Side-chain swaps in a minibinder against a DUF2493 protein

The target is a DUF2493 domain-containing protein from Actinomycetes: MIPESFSHVVLVTGSRSWNDEKSMRETFNDAWRDWGPKNVTRPVLISGHCAEGADAMAERLWRAAGFGIRTFPAAWSAHGKRAGFQRNQEMVDAAQVFRGAGAQVLCTAFLDLCRKPGCPQRGREQLMPHTPGHFSHGAIHCRARARAAGIMTTNVIHPF

The starting binder has 64 residues: METEKERKARLFRAGVEQQARELREQVQIAKEQSARNGTDLERMLRSLLRNFVRNVTVIAEYLA

A model of the two together, with the target as the first chain:
Amino acid sequence: MIPESFSHVVLVTGSRSWNDEKSMRETFNDAWRDWGPKNVTRPVLISGHCAEGADAMAERLWRAAGFGIRTFPAAWSAHGKRAGFQRNQEMVDAAQVFRGAGAQVLCTAFLDLCRKPGCPQRGREQLMPHTPGHFSHGAIHCRARARAAGIMTTNVIHPF
Amino acid sequence: METEKERKARLFRAGVEQQARELREQVQIAKEQSARNGTDLERMLRSLLRNFVRNVTVIAEYLA
């Protein structure tokens, strides 16, 4: 089976509470600019297919533009608590297959910072994407897998 | 014992240092991608710098 051929892949991950459409549009516009808009002939989005937040917003924008989408919903019934992490690895594996077939790949992580005034992590407030308790663990895991695979990765932190 | 001012300064330095480490890593990846497939390196580096500045600004605002 010959893998599908895409020119460019955006691997999206992020907060289930992400609501900043402007920043997301700017991020995708920056990717097109970096790649050269005329070169982006067969773009595809890889998404975890969460019902809300970054996944849902990204899918809506890509559908409206008429671009391809490949979704990877978590198999909660088959893998229980591990389903999200397994799904994230499948997303990165798919991106690697497309990259091997010639695609340029970018991972973008849309991350919310904790703003709770009484947060128990106040003395340990994390402003970096990988600290537990202040960013979505799923988005951090997906981003870490993409980075380990050598995929170019950028963070988009909510502009509080 | 660490004061609140000292804690904020430490967190700001740690956050900026983390962003700088990630930027250096992403610059190497961008260089490799440009060499492999001719992607415009200058534009990729500009985008990475923009992202770095934006994220450091968010960190500063969060700690204000």

Two binder helices lie across a stretch of the target running from G150 to P159, partly strand and partly loop. The first helix also meets target R143 and R147, the second target D30 and D34. Every structure and outcome here is computed, and none comes from an experiment. Each candidate alters the binder and is compared with the parent sequence, the best design up to that point.

1. What happens with A30Y/L48N, when binder A30 in the first helix grazes target M152 and binder L48 in the second rests against it? Predicted affinity falls steeply. The binder can no longer be placed with confidence. A bulky tyrosine may crowd the site, or asparagine may spoil a hydrophobic contact, but the effects cannot be separated.

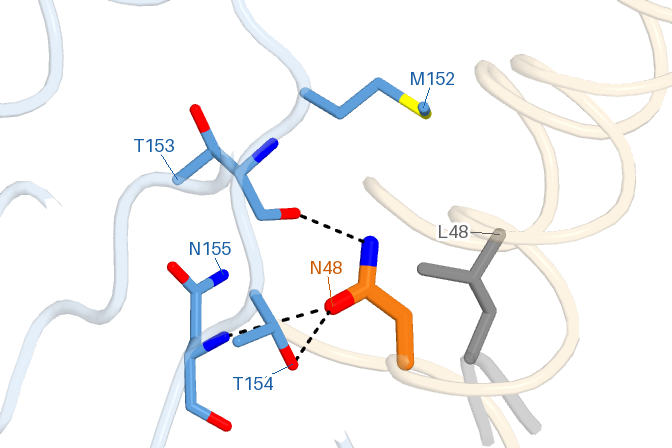
L48N is shown with the old side chain in gray, the new one in orange, and target M152, T153, T154 and N155 in blue. Only one of the repeated predictions is pictured each time, with dashes for its possible hydrogen bonds; the text follows the consensus of the predictions, so the two can differ.

2. How does A30S/R43K fare, given that the alanine skims target M152 and the second-helix arginine skims target R33 and D34? Predicted affinity holds about level. Serine stays near the methionine and lysine near the aspartate, so these conservative swaps probably disturb little.

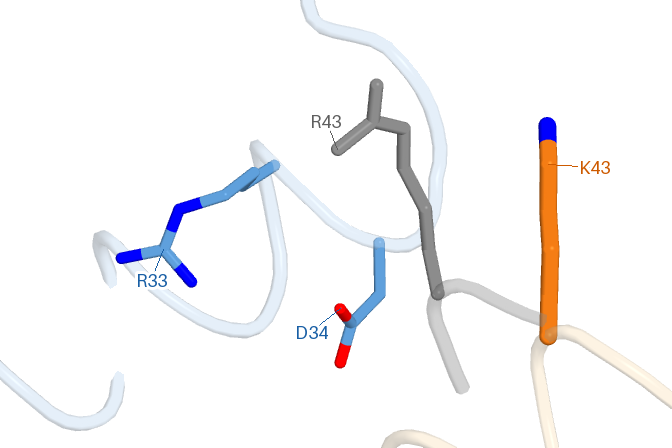
R43K is shown beside target R33 and D34.

3. What does Q33R do in the first helix, where glutamine brushes target V105 and M152? It leaves predicted affinity much the same. Arginine makes the same faint contacts. Elsewhere, binder N55 gains a hydrogen bond to the backbone of target I157 and binder R36 no longer sits close to target R99, apparently to little effect.

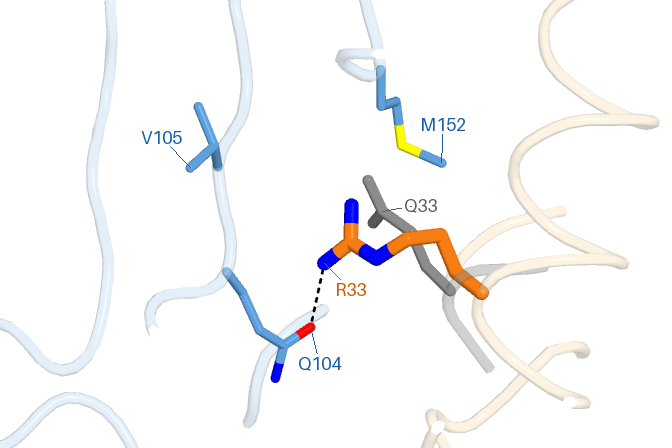
Q33R appears with target Q104, V105 and M152.

4. Binder Q26, in the first helix, lies against target T153 and hydrogen-bonds to its backbone, so what follows from Q26W? Predicted affinity falls. No reliable arrangement of the complex emerges, though the rigid indole may be too large for a place that holds a flexible chain.

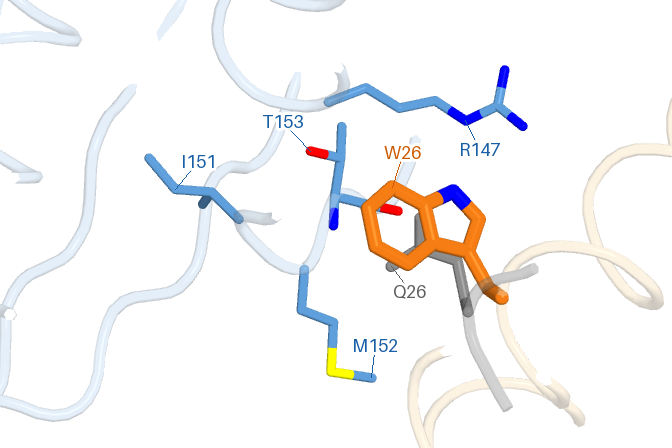
Q26W appears with target R147, I151, M152 and T153.

5. Does L11A matter, early in the first helix, where leucine only just reaches target E125? Predicted affinity hardly moves. Alanine grazes target P129 instead, suggesting that the leucine's bulk contributes little.

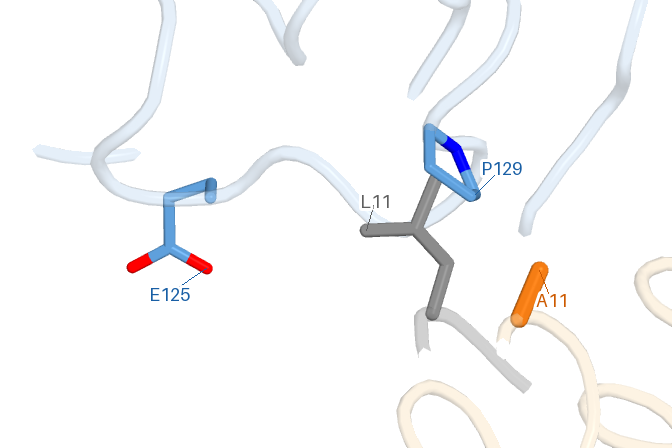
L11A is drawn with target E125 and P129.

6. What about Y62M, at the end of the second helix, where tyrosine lies against target L113, E125 and L127? There is little change in predicted affinity. Of those partners, methionine keeps only L113. Binder R43 settles against target D34, while binder N55 loses its bond to the backbone of target N155, so gains and losses may cancel.

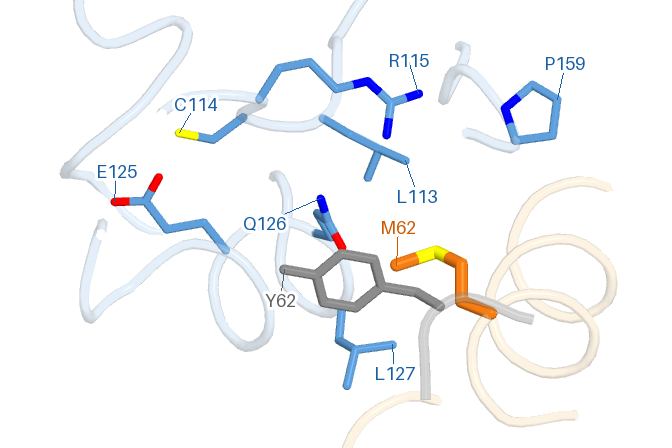
Y62M is shown among target residues including L113, E125 and L127.

7. Binder R10 in the first helix has no lasting contact with the target, so what comes of R10V? Predicted affinity stays about where it was. Valine finds no partner either, as expected of a position outside the main interface.

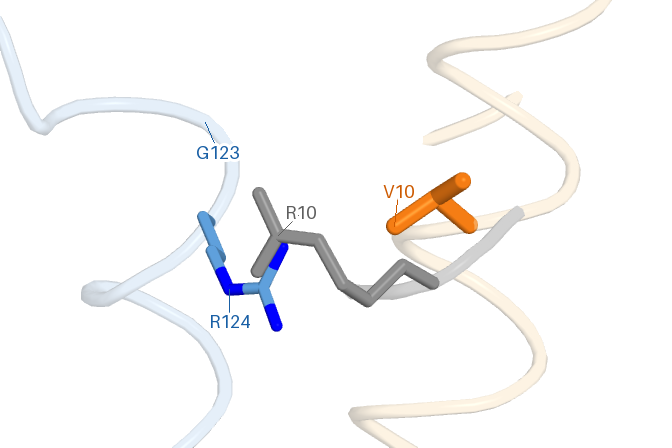
R10V is drawn with target G123 and R124.

8. What is the effect of A14F, which replaces a first-helix alanine in faint contact with target M128? This candidate roughly matches the parent sequence in predicted affinity. The ring does settle on the methionine, but perhaps too peripherally to count.

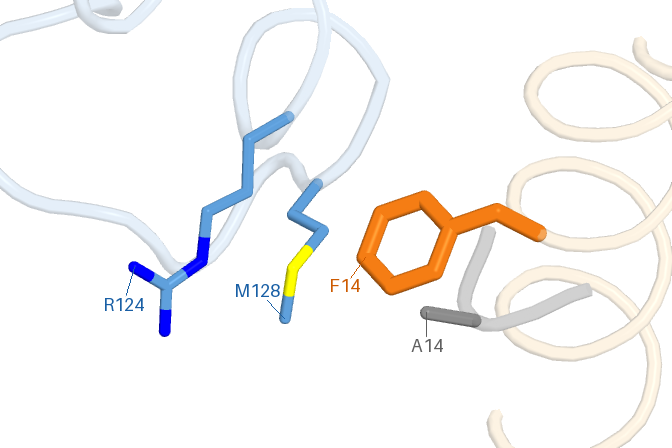
A14F appears beside target R124 and M128.

9. And E61Q, which neutralizes a second-helix glutamate that has no consistent target partner? Predicted affinity rises, and this candidate becomes the parent sequence. Glutamine also lacks a partner, although binder N55 gains a hydrogen bond to the backbone of target I157. That bond also appears with Q33R, without benefit, so the contacts do not explain the rise.

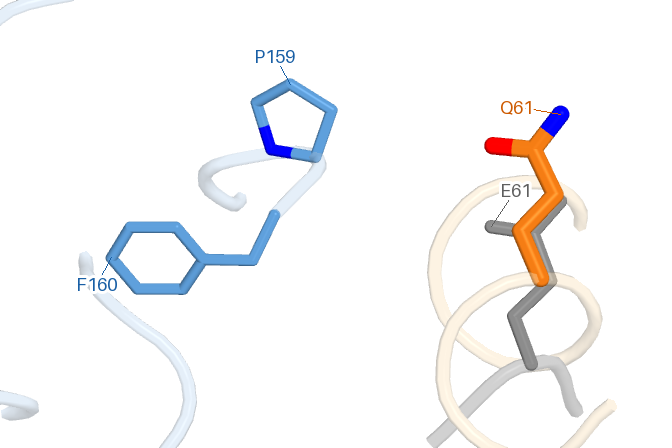
E61Q is shown with target P159 and F160.

10. How does Y62F play out, now that the tyrosine rests only on target L113? Predicted affinity is essentially unchanged. Phenylalanine touches target L113 and F160, while binder R10 and L11 engage target E125. As with methionine here, the hydroxyl seems dispensable.

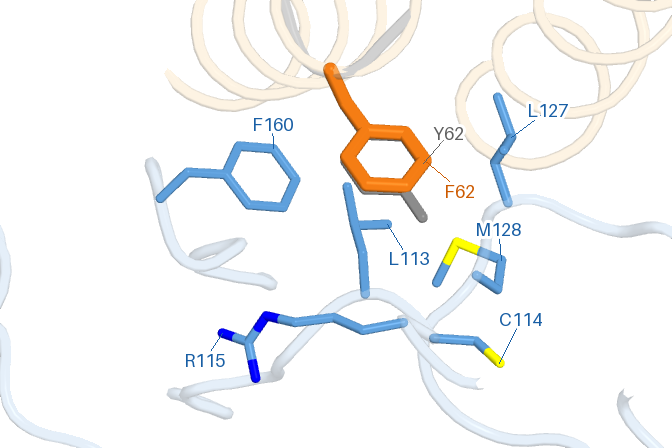
Y62F appears among target residues including L113, L127 and F160.

11. What happens when M44D puts a charge early in the second helix, where methionine leans on target M152? Predicted affinity rises sharply, and the swap joins the parent sequence. Aspartate keeps that contact. Binder R43, R50 and I59 now lie against target W35, D30 and M128 respectively, while binder N55 loses its recently added bond. The position may be partly exposed and better suited to a polar group, and aspartate near a helix's start can stabilize it.

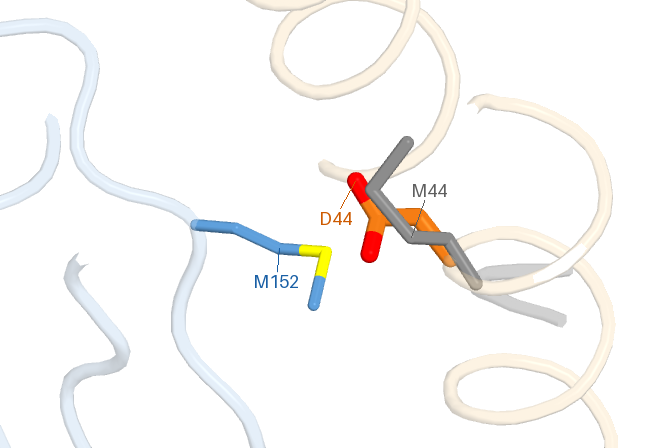
M44D is shown beside target M152.

12. What does Q33S change, when the glutamine lightly touches target R99, V105, G150 and M152? Very little, as far as predicted affinity goes. The short serine holds no regular contact, which suggests that those glancing touches are worth little.

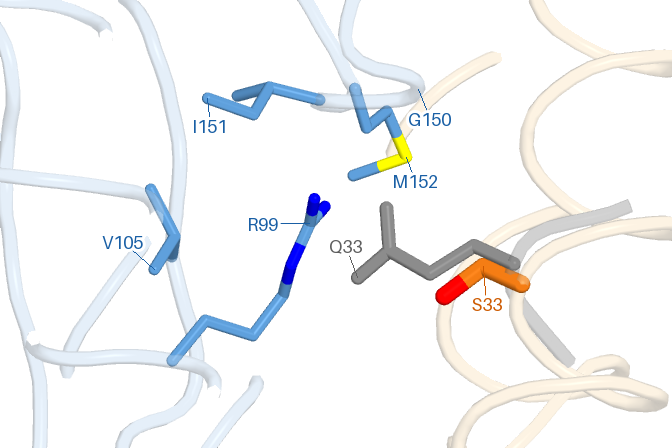
Q33S is drawn with target R99, V105, G150, I151 and M152.

13. Where does N37Y/V58I lead, with the asparagine ending the first helix just within reach of target R99, and the second-helix valine seated on target I157 and P159? Predicted affinity rises, and both swaps enter the parent sequence. Tyrosine lies against target R99, and isoleucine keeps the valine's partners. Binder Q33 gains a hydrogen bond to target R99 and binder I29 reaches target I151, though binder I59 leaves target M128. An aromatic ring suits arginine and isoleucine offers more hydrophobic surface, so either or both could be responsible.

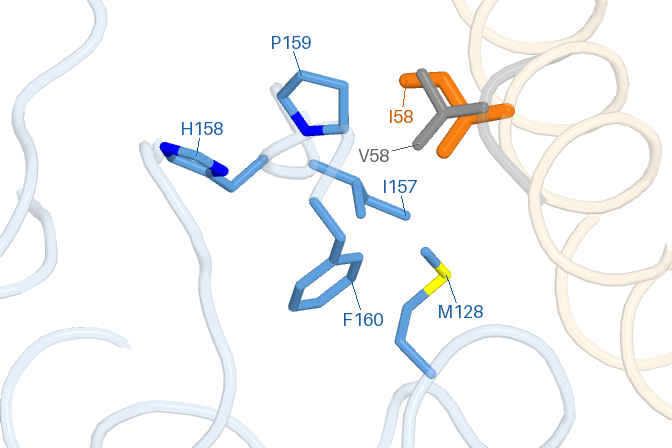
V58I appears among target residues including I157 and P159.

14. What results from Q26M/D44K, replacing the glutamine bonded to the backbone of target T153 and the aspartate against target M152? Predicted affinity remains about level. Methionine gives up the bond but lies along both residues, while lysine keeps target M152 and forms a salt bridge with target D34. Binder I29 and Q33 lose contacts as others gain them. Position 44 may accept either charge, or the swaps may offset each other.

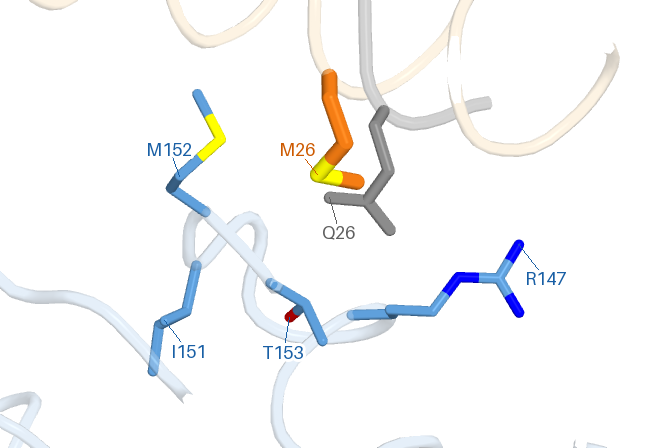
Q26M is shown with target R147, I151, M152 and T153.

15. Does L11M make a difference, with the leucine still only grazing target E125? Predicted affinity scarcely shifts. Methionine brushes target C119 and R124, again suggesting a position on the fringe.

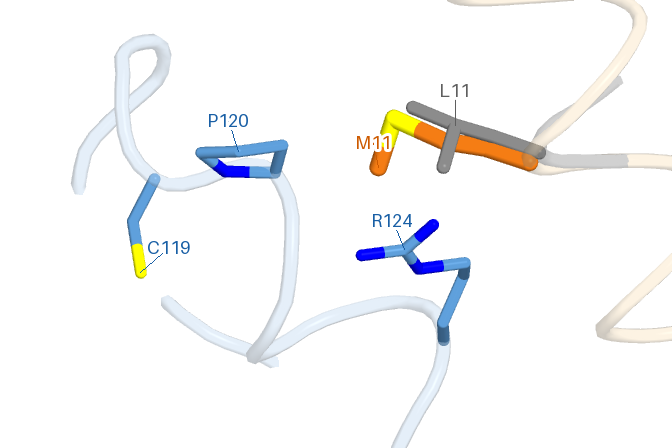
L11M is shown near target C119, P120 and R124, with the old binder overlaid on the new pose.

16. How does D44I/R54Y fare, when the aspartate meets target M152 and the second-helix arginine hydrogen-bonds to target S23 and the backbone of target I157? Predicted affinity falls a long way, and the binder shifts on the target. Isoleucine still touches target M152. Tyrosine lies on target V156 and I157, keeping the backbone bond but losing the serine, and binder I29 and Q33 lose contacts. A hydrophobic residue at 44 plausibly undoes the earlier gain, but the tyrosine may share the blame.

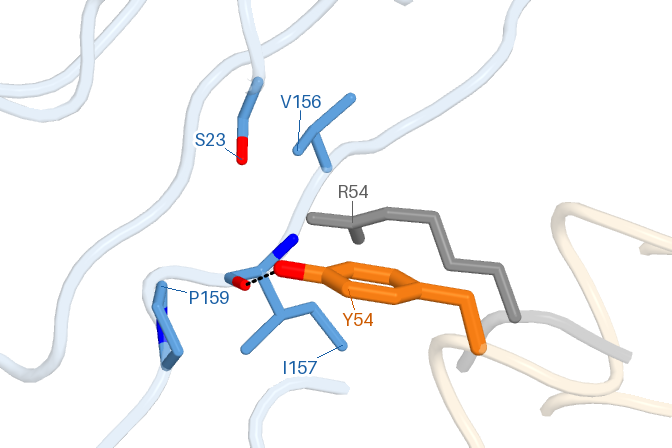
R54Y appears with target S23, V156, I157 and P159.

17. Binder N51, midway along the second helix, rests on target T154 and bonds to the backbone of target N155, so what does N51L bring? No appreciable change in predicted affinity follows. Leucine lies on target V156 instead, binder N55 bonds to the backbone of target I157, and binder R7 pairs with target E125. These contacts may compensate for the lost bond.

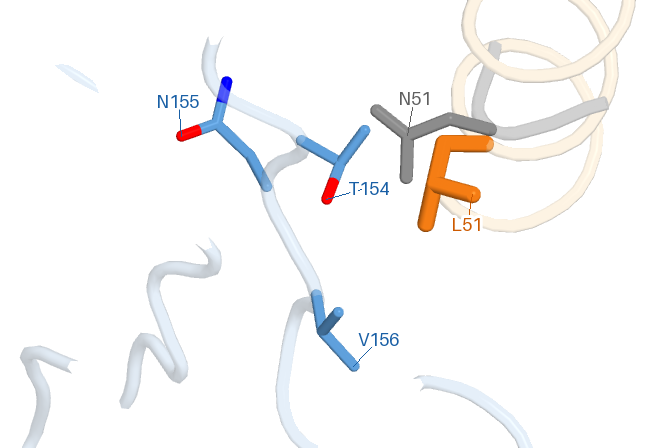
N51L is drawn with target T154, N155 and V156.

18. What of Q18L, where the first-helix glutamine skirts the target loop at P129, H130 and T131? Predicted affinity is much as before. Leucine finds no stable partner, and binder R43 loses a bond to the backbone of target D34. Neither that bond nor the light loop contact seems decisive.

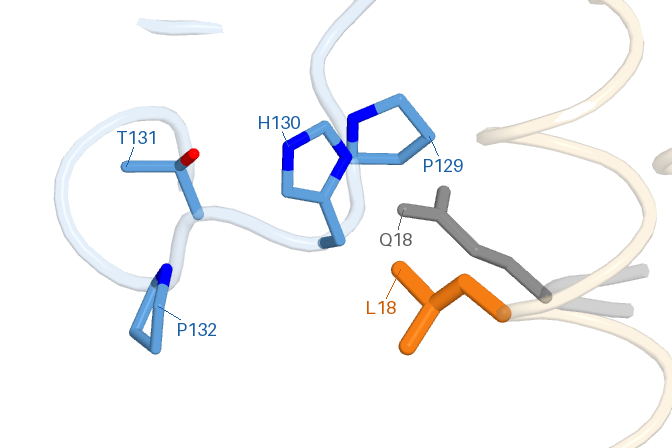
Q18L appears with target P129, H130, T131 and P132.

19. How does N51M compare, replacing the asparagine that meets target T154 and the backbone of target N155? Predicted affinity stays roughly even. Methionine stretches along target T154, N155 and V156, and binder Y62 regains target L113. As with leucine, nonpolar contact probably stands in for the hydrogen bond.

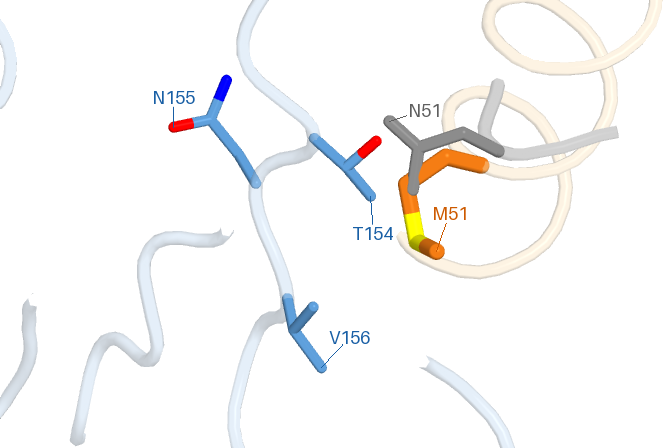
N51M is shown beside target T154, N155 and V156.

The best design is candidate 13, which carries N37Y/M44D/V58I/E61Q and has a confidently modelled interface, with predicted affinity far above the start: METEKERKARLFRAGVEQQARELREQVQIAKEQSARYGTDLERDLRSLLRNFVRNVTIIAQYLA

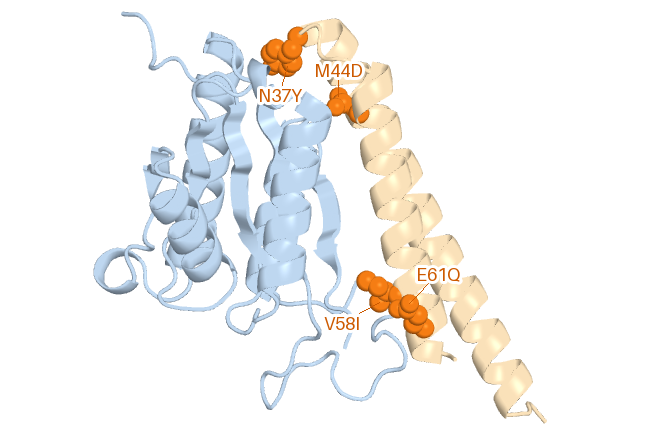
The final complex shows the target in pale blue and the binder in pale orange, with side chains that differ from the start as orange spheres.

What, then, does this target want? The predictions favor a binder that covers target M152 with hydrophobic side chains at 29 and 48, and target I157 and P159 with a branched one at 58. Binder Q26, N51, R54 and N55 hydrogen-bond to the target backbone, although leucine or methionine serves about as well at 51. Complementary charges flank this core, with binder E22 and E25 facing the target's R143 and R147 patch and binder R50 facing target D30 and D34, though no swap tests them.

The clearest predicted preferences are aspartate over methionine at 44 and glutamine over glutamate at 61, with tyrosine at 37 and isoleucine at 58 favored as a pair. The predictions argue against tryptophan at 26 and against the combinations A30Y/L48N and D44I/R54Y, and they are largely indifferent to the swaps tried at binder positions 10, 11, 14, 18, 33 and 62.